# Side-chain swaps in a nanobody modelled against a Bacillaceae tRNA methyltransferase

A protein surface that mixes nonpolar side chains with charged and polar groups poses a chemical problem: a binder has to cover the former without stranding the latter away from water or a hydrogen-bond partner. The largely helical site considered here, on a tRNA methyltransferase from Bacillaceae, was such a surface.

Target sequence, possibly a single domain of the enzyme: MKLIQNMVNYKVNIITGAELFKYARQFNVKISREDAEKIADYVRGKQLDIFDDEARSKALKDIAKITSPLTAKEINRVFVLLAK

Starting nanobody (VHH): QVQLQESGGGLVQPGGSLRLSCAASGFRVRLAILYWVRQAPEKGLEWVSTIFSFWGDTYYKDSVKGRFTVSRDNAKNTLYLQMNSLKPEDAAQYYCAKYSPSPGSGSDLPGDGGYRGQGTQVTVSS

All structures and binding effects were computed rather than measured, and they could be mistaken. Each trial applied one or more swaps to the current lead, the best design up to that point, and was compared with it. Numbering is sequential along each chain and follows no antibody scheme. Target residues are always labelled as such, and all others belong to the nanobody.

## CDR3 and the two ends of the target chain

In trial 1, the short verdict on L109F was likely no change in binding. In CDR3, L109 had no stable partner, whereas the phenylalanine lay against target M1. Covering this residue at the tip of the chain apparently added little, and the starting design remained the lead.

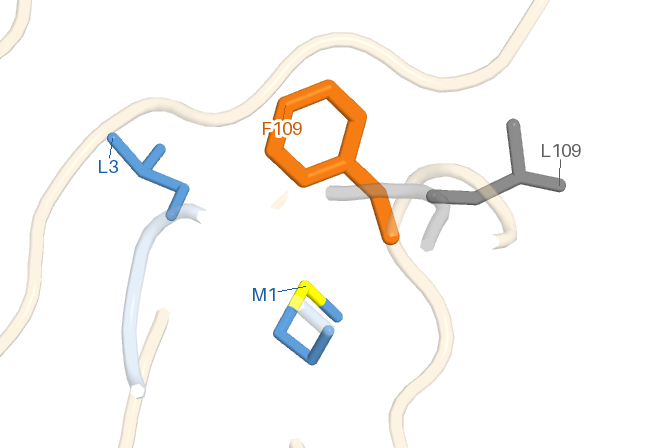
L109F near target M1 and L3, with the old side chain in gray, the new one in orange and target residues in blue. These views use one predicted model apiece and draw its polar contacts as dashes; a bond that most other predictions lack is treated as absent in the text.

Trial 2, P101Y+L109D, led to a large gain in predicted affinity. P101 had rested on target A83 and K84. The tyrosine packed against target F51, F79 and A83, and hydrogen-bonded to target D53 and the backbone of target F51, while D109 only grazed target M1. Elsewhere, I33 gained packing on target I4 and L82, W47 reached target M1, and D57 stopped packing on target K11. An aromatic ring reaching an aromatic patch was the more plausible cause, although neither swap was tested alone. Both were carried forward.

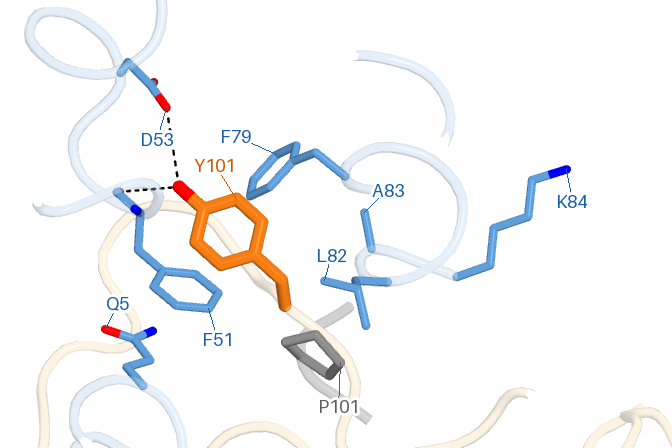
P101Y with target F51, D53, F79, A83 and K84.

The S107M+P110A variant of trial 3 was expected to bind more weakly than the current lead. S107 had made a main-chain hydrogen bond with the backbone of target K2, and P110 had leaned on target M1. Neither replacement kept a lasting contact, and W47 also lost target M1. A change in CDR3 shape could account for this, but the effects of the two swaps were not separable.

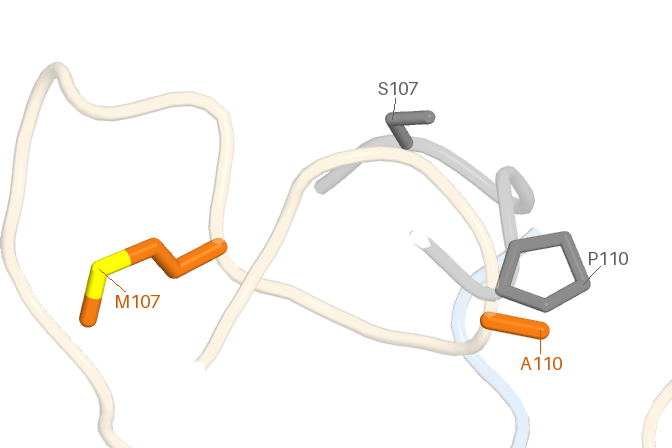
S107M+P110A, with the old binder laid onto the new pose and no target residue near enough to draw.

In trial 4, Y99W seemed to help predicted binding. The CDR3 tyrosine had packed on target I4 and hydrogen-bonded to target Q5. Tryptophan gave up that bond but spread across target I4, F51, L82 and A83. Y101 also settled against target Q5, while W55 lost target V8. The broader nonpolar coverage of the indole probably outweighed the lost bond, and this variant became the current lead.

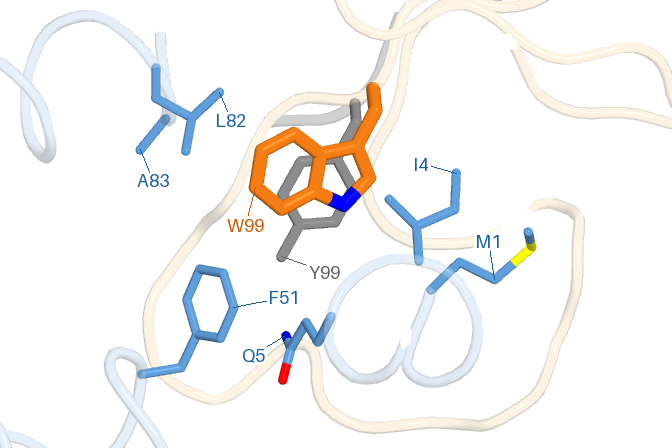
Y99W with target I4, Q5, F51, L82 and A83.

## CDR1, CDR2 and neighbouring CDR3 positions on the target helices

For L31W+Y59W, trial 5, binding was likely unchanged. W31 in CDR1 met target Q26 and F27 as the leucine had, and W59 in CDR2 kept the tyrosine's contact with target M7. F54 shifted its packing from target F27 and L82 to target K22 and Q26, losing its backbone hydrogen bond to the latter. The larger rings found no new partners and were not retained.

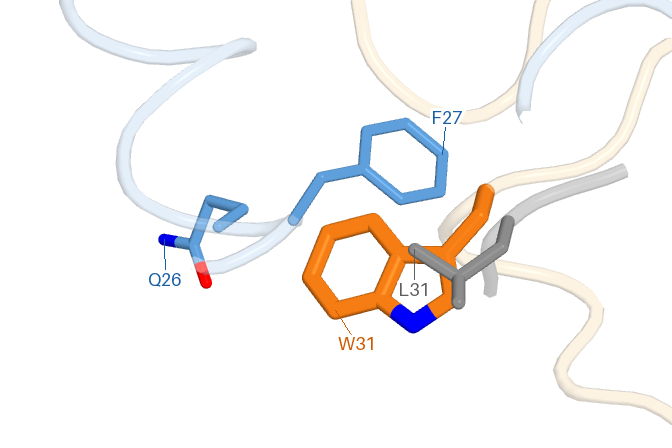
L31W beside target Q26 and F27.

Trial 6, L31T+W55D, produced a large loss of predicted affinity. The threonine only brushed target F27, where leucine had covered target Q26 and F27. In CDR2, W55 had lain against target K11 and Y23, and the aspartate still touched that tyrosine while forming a salt bridge with the lysine. F52 gained target K11, but the backbone bond from F54 to target Q26 disappeared. The new charge pair apparently could not repay the nonpolar surface removed at the two positions.

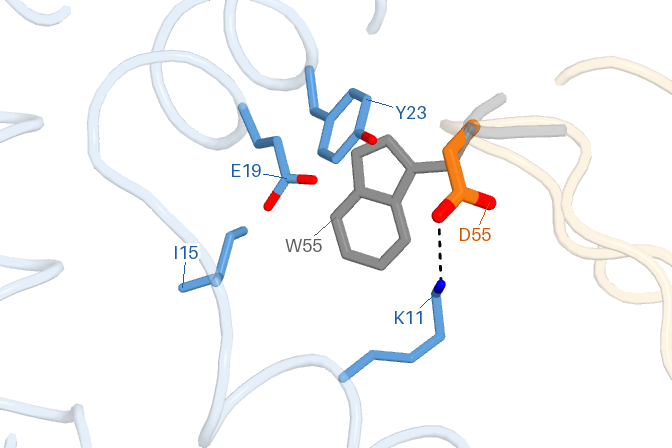
W55D with target K11, I15, E19 and Y23.

The F52I+W99F variant of trial 7 was predicted to bind on par with the current lead. In CDR2, F52 had packed on target M7 and V8, which the isoleucine hardly reached. F99 kept target I4 and F51 and added target Q5, but relinquished target L82 and A83. W55 regained target V8, and Y101 lost target Q5. Either two neutral swaps or two opposing ones could have given this result, and the pair was not adopted.

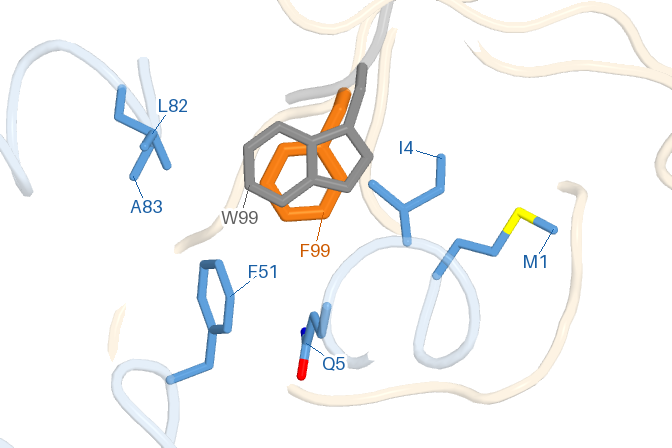
W99F with target I4, Q5, F51, L82 and A83.

In trial 8, S100V+G106T seemed not to matter for modelled binding. Valine has no hydroxyl, and the hydrogen bond from S100 to the backbone of target A83 gave way to glancing contact with target A83 and K84. Further along CDR3, G106 had skimmed target K2 and Q5, and the threonine skimmed only the lysine. The serine's bond appeared dispensable in this pairing, and the lead was unchanged.

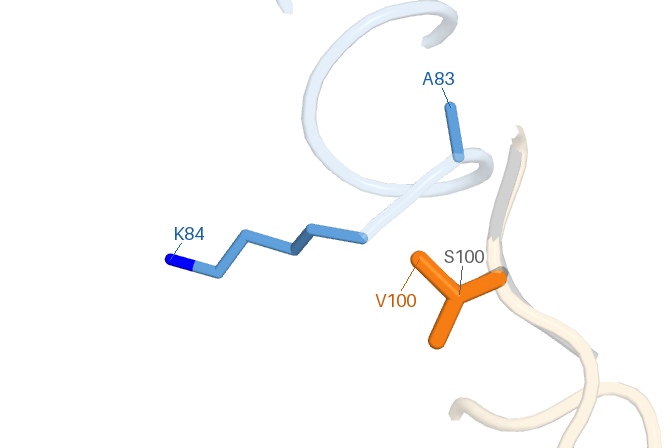
S100V beside target A83 and K84.

The verdict on T50Q, trial 9, was likely worse binding. T50 in CDR2 had packed on target M7, and the glutamine reached both target M7 and I4. The added contact may have come at the price of crowding a polar amide between nonpolar side chains. Threonine was kept.

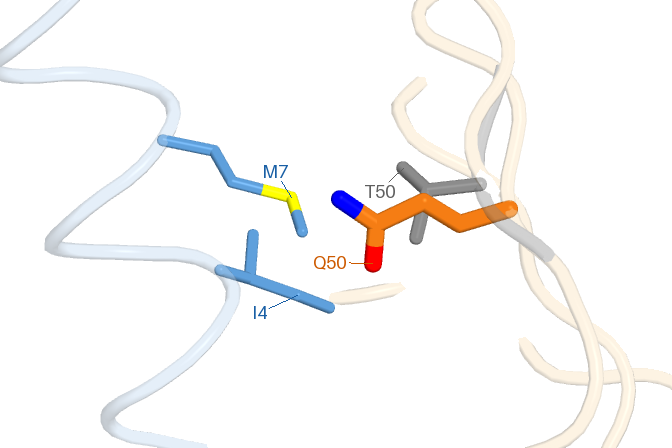
T50Q beside target I4 and M7.

## The CDR3 loop and its surroundings

Trial 10, D108F, lowered predicted affinity. D108 had made only light contact with target M1 and K2, and the phenylalanine merely grazed target K2. Y35 lost target M1, and the main-chain bond between S107 and target K2 was gone. The aspartate may therefore have supported the loop's conformation, with little direct role in binding.

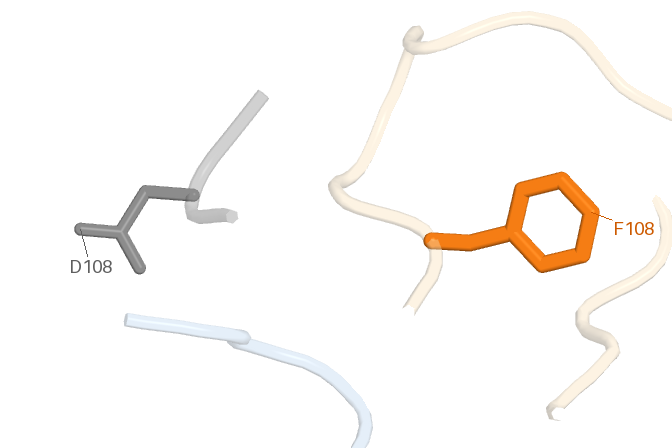
D108F, with the old binder superposed on the new pose and no target residue within drawing distance.

The Y101F variant of trial 11 was expected to match the current lead in binding. Phenylalanine preserved the packing on target Q5, F51, F79 and A83, along with a main-chain bond to target A83. Only the hydrogen bond to the backbone of target F51 was lost, suggesting that the ring mattered more than its hydroxyl. The lead kept its tyrosine.

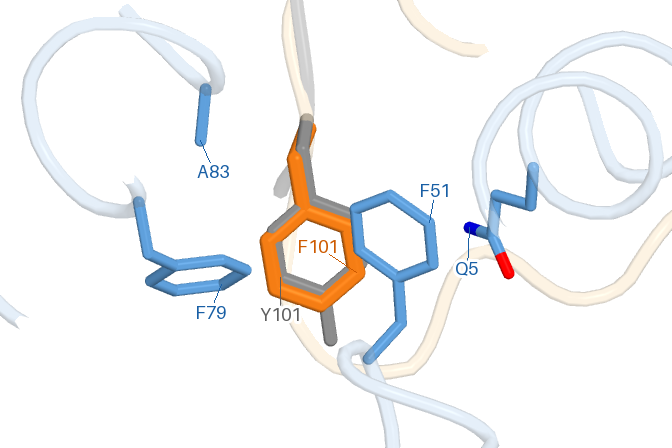
Y101F with target Q5, F51, F79 and A83.

In trial 12, Y35F+W99F seemed to hurt predicted binding. F35 in CDR1 kept the tyrosine's contacts with target M1 and I4, while F99 again traded target L82 and A83 for target Q5. T50 gained target I4, but Y101 lost target Q5 and S107 lost its bond to target K2. Reduced coverage at position 99 was a plausible contributor, though the missing hydroxyl at position 35 could not be excluded.

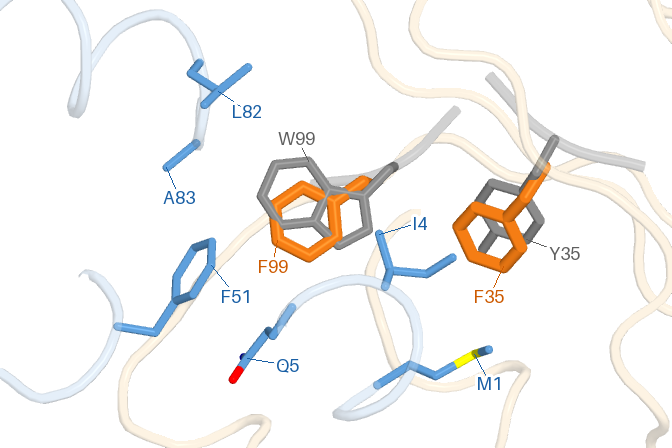
Y35F+W99F with target M1, I4, Q5, F51, L82 and A83.

For K98S, trial 13, binding was likely worse. At the base of CDR3, the lysine had hydrogen-bonded to the backbone of target K84, whereas serine made no stable contact. I33 also lost target L82, and F54 moved from target F27 toward target K22 and Q26. A new hydrogen bond from R30 to target Q26 replaced the one from the F54 backbone. The lysine's reach, and perhaps its charge near the end of the target chain, appeared to help seat the binder.

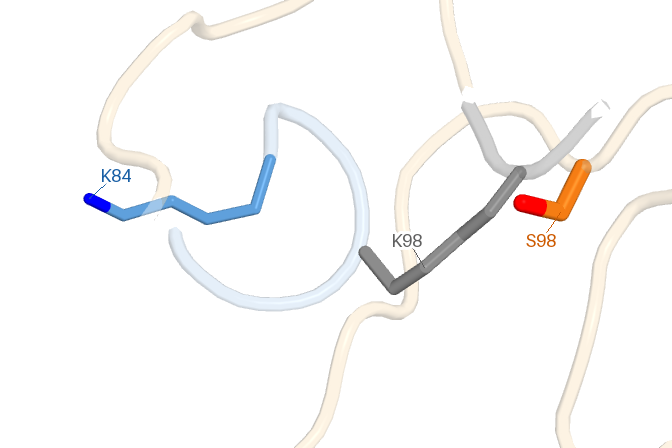
K98S beside target K84.

Trial 14, D109Y, gave parity in predicted affinity. The aspartate had hardly touched target M1, whereas the tyrosine packed on target L3. G106 formed a main-chain bond with target M1, D108 packed on target K2, and the W55 backbone bonded to target Y23. Against this, Y35 and W47 lost target M1 and S107 lost its bond to target K2. The gains and losses seemingly cancelled, and D109 stayed.

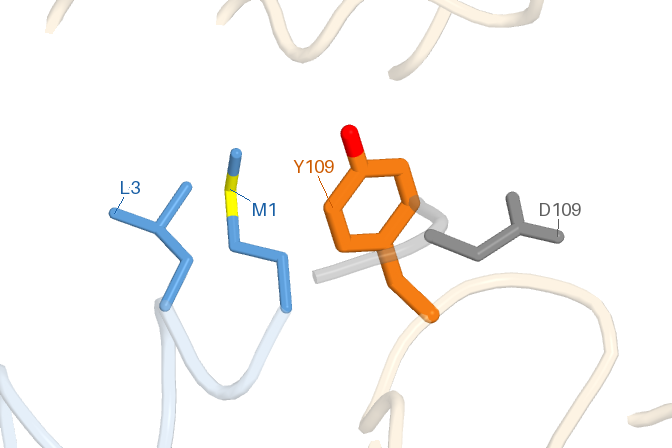
D109Y near target M1 and L3, with the old binder laid onto the new pose.

The F52Y+D109L variant of trial 15 was predicted to bind less tightly than the current lead. Y52 packed on target V8 and K11, leaving the contact that phenylalanine had made with target M7, and L109 lost even the aspartate's light touch on target M1. Contacts around target M1 and K2 rearranged much as in trial 14. A hydroxyl may have fitted poorly at position 52, but the loss could not be assigned to either swap.

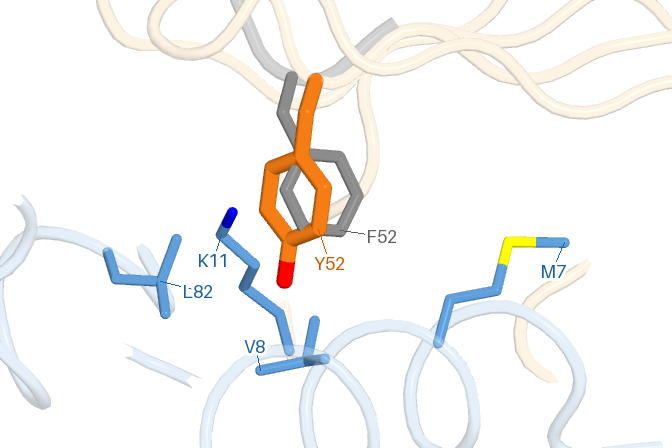
F52Y with target M7, V8, K11 and L82.

In trial 16, G106H seemed to make no difference to computed binding. Glycine had lightly touched target K2 and Q5, and histidine only brushed target K2. F54 lost its backbone bond to target Q26 at no evident cost. Position 106 probably lay far enough toward the rim to accept a bulky side chain without using it, and the swap was not kept.

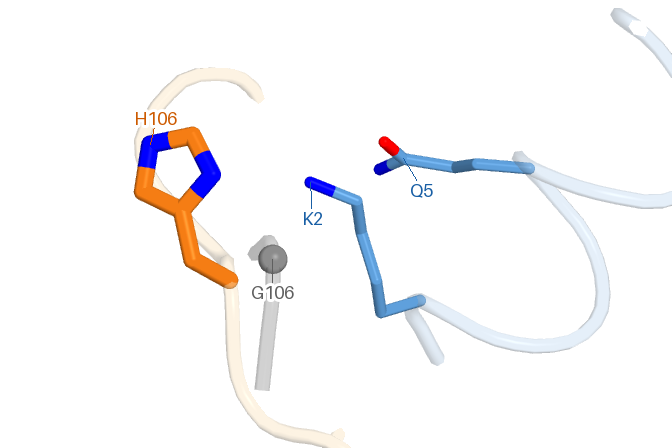
G106H near target K2 and Q5.

## CDR2 along the helical face

The verdict on F52I alone, trial 17, was likely better binding. Isoleucine only grazed target M7 and V8, on which phenylalanine had packed, so its own contacts did not explain the gain. Nearby, T50 gained target I4 and W55 gained target V8, although I33 lost target L82 and W99 lost target A83. The smaller side chain may have let its CDR2 neighbours sit closer. The result also suggested that W99F had cancelled this benefit in trial 7. F52I joined the current lead.

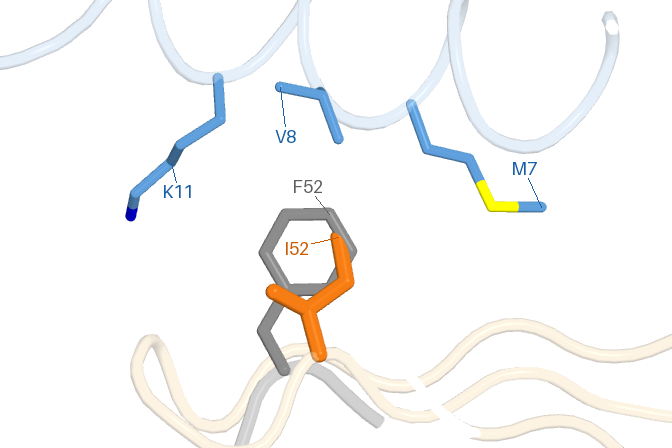
F52I with target M7, V8 and K11.

Trial 18, D57P, brought a loss of predicted affinity. D57 had formed a salt bridge with target K11, and proline had no lasting contact. W55 newly reached target I15, without making up the difference. The missing charge pair was a probable cause, possibly compounded by proline's restriction of the backbone.

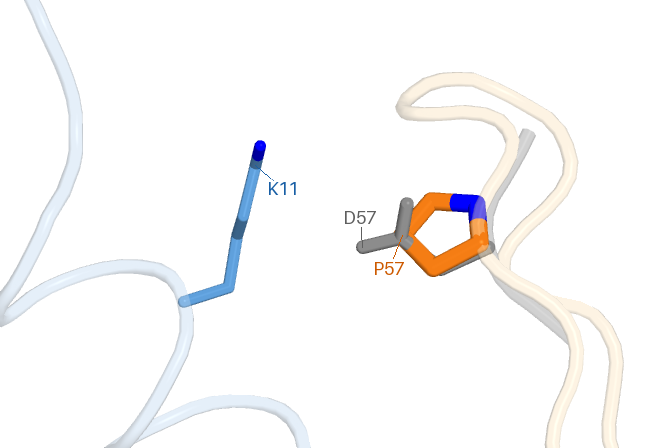
D57P beside target K11.

The F54N variant of trial 19 was expected to bind more weakly than the current lead. F54 had packed against target F27 and L82. Asparagine instead lay against target Y23 and Q26 and hydrogen-bonded to the latter. I33 and W99 recovered target L82 and A83, respectively, while T50 lost target I4. The polar contact was apparently a poor substitute for aromatic packing, and phenylalanine was retained.

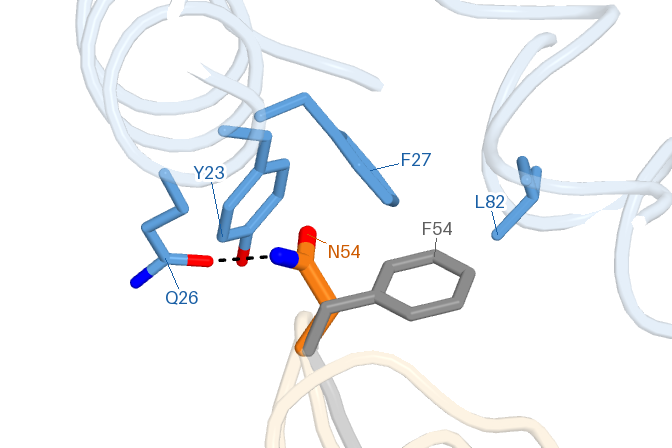
F54N with target Y23, Q26, F27 and L82.

## The interface as a whole

The best design overall was the trial 17 variant, which carried F52I+Y99W+P101Y+L109D and was predicted to bind far better than the starting nanobody.

Final sequence: QVQLQESGGGLVQPGGSLRLSCAASGFRVRLAILYWVRQAPEKGLEWVSTIISFWGDTYYKDSVKGRFTVSRDNAKNTLYLQMNSLKPEDAAQYYCAKWSYSPGSGSDDPGDGGYRGQGTQVTVSS

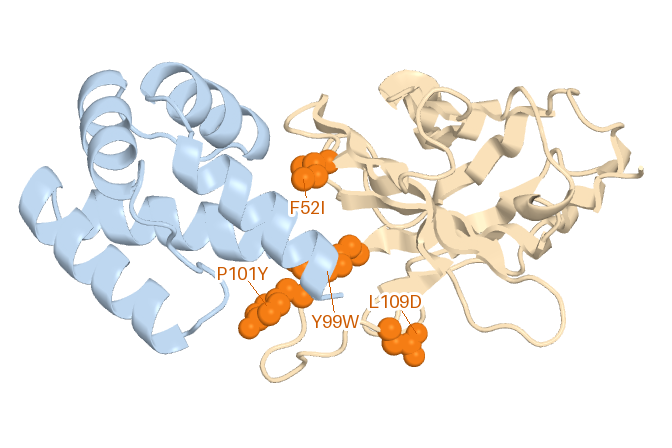
The final complex, with the target in pale blue, the binder in pale orange and the side chains that differ from the start as orange spheres.

The predictions favored large aromatic side chains on the target's nonpolar patches. In CDR3, these were tryptophan at position 99, over target I4 and F51, and tyrosine or phenylalanine at position 101, against target F51, F79 and A83. In CDR2, they were F54 on target F27 and L82 and, on the evidence of a paired swap only, W55 on target V8, K11 and Y23. Around target I4, M7 and V8, the compact T50 and I52 were preferred to the larger residues tried. L31, I33, Y35, Y59 and framework W47 completed the modelled packing.

Among polar groups, the predictions favored keeping D57 opposite target K11, K98 within reach of the backbone of target K84, and the CDR3 segment around S107 and D108 intact. Positions 106 and 109 accepted bulkier residues without predicted benefit. The changes to avoid were replacing the CDR2 aromatics at positions 54 and 55 with small polar residues, placing a longer polar side chain at position 50, and removing the charged side chains at positions 57, 98 or 108.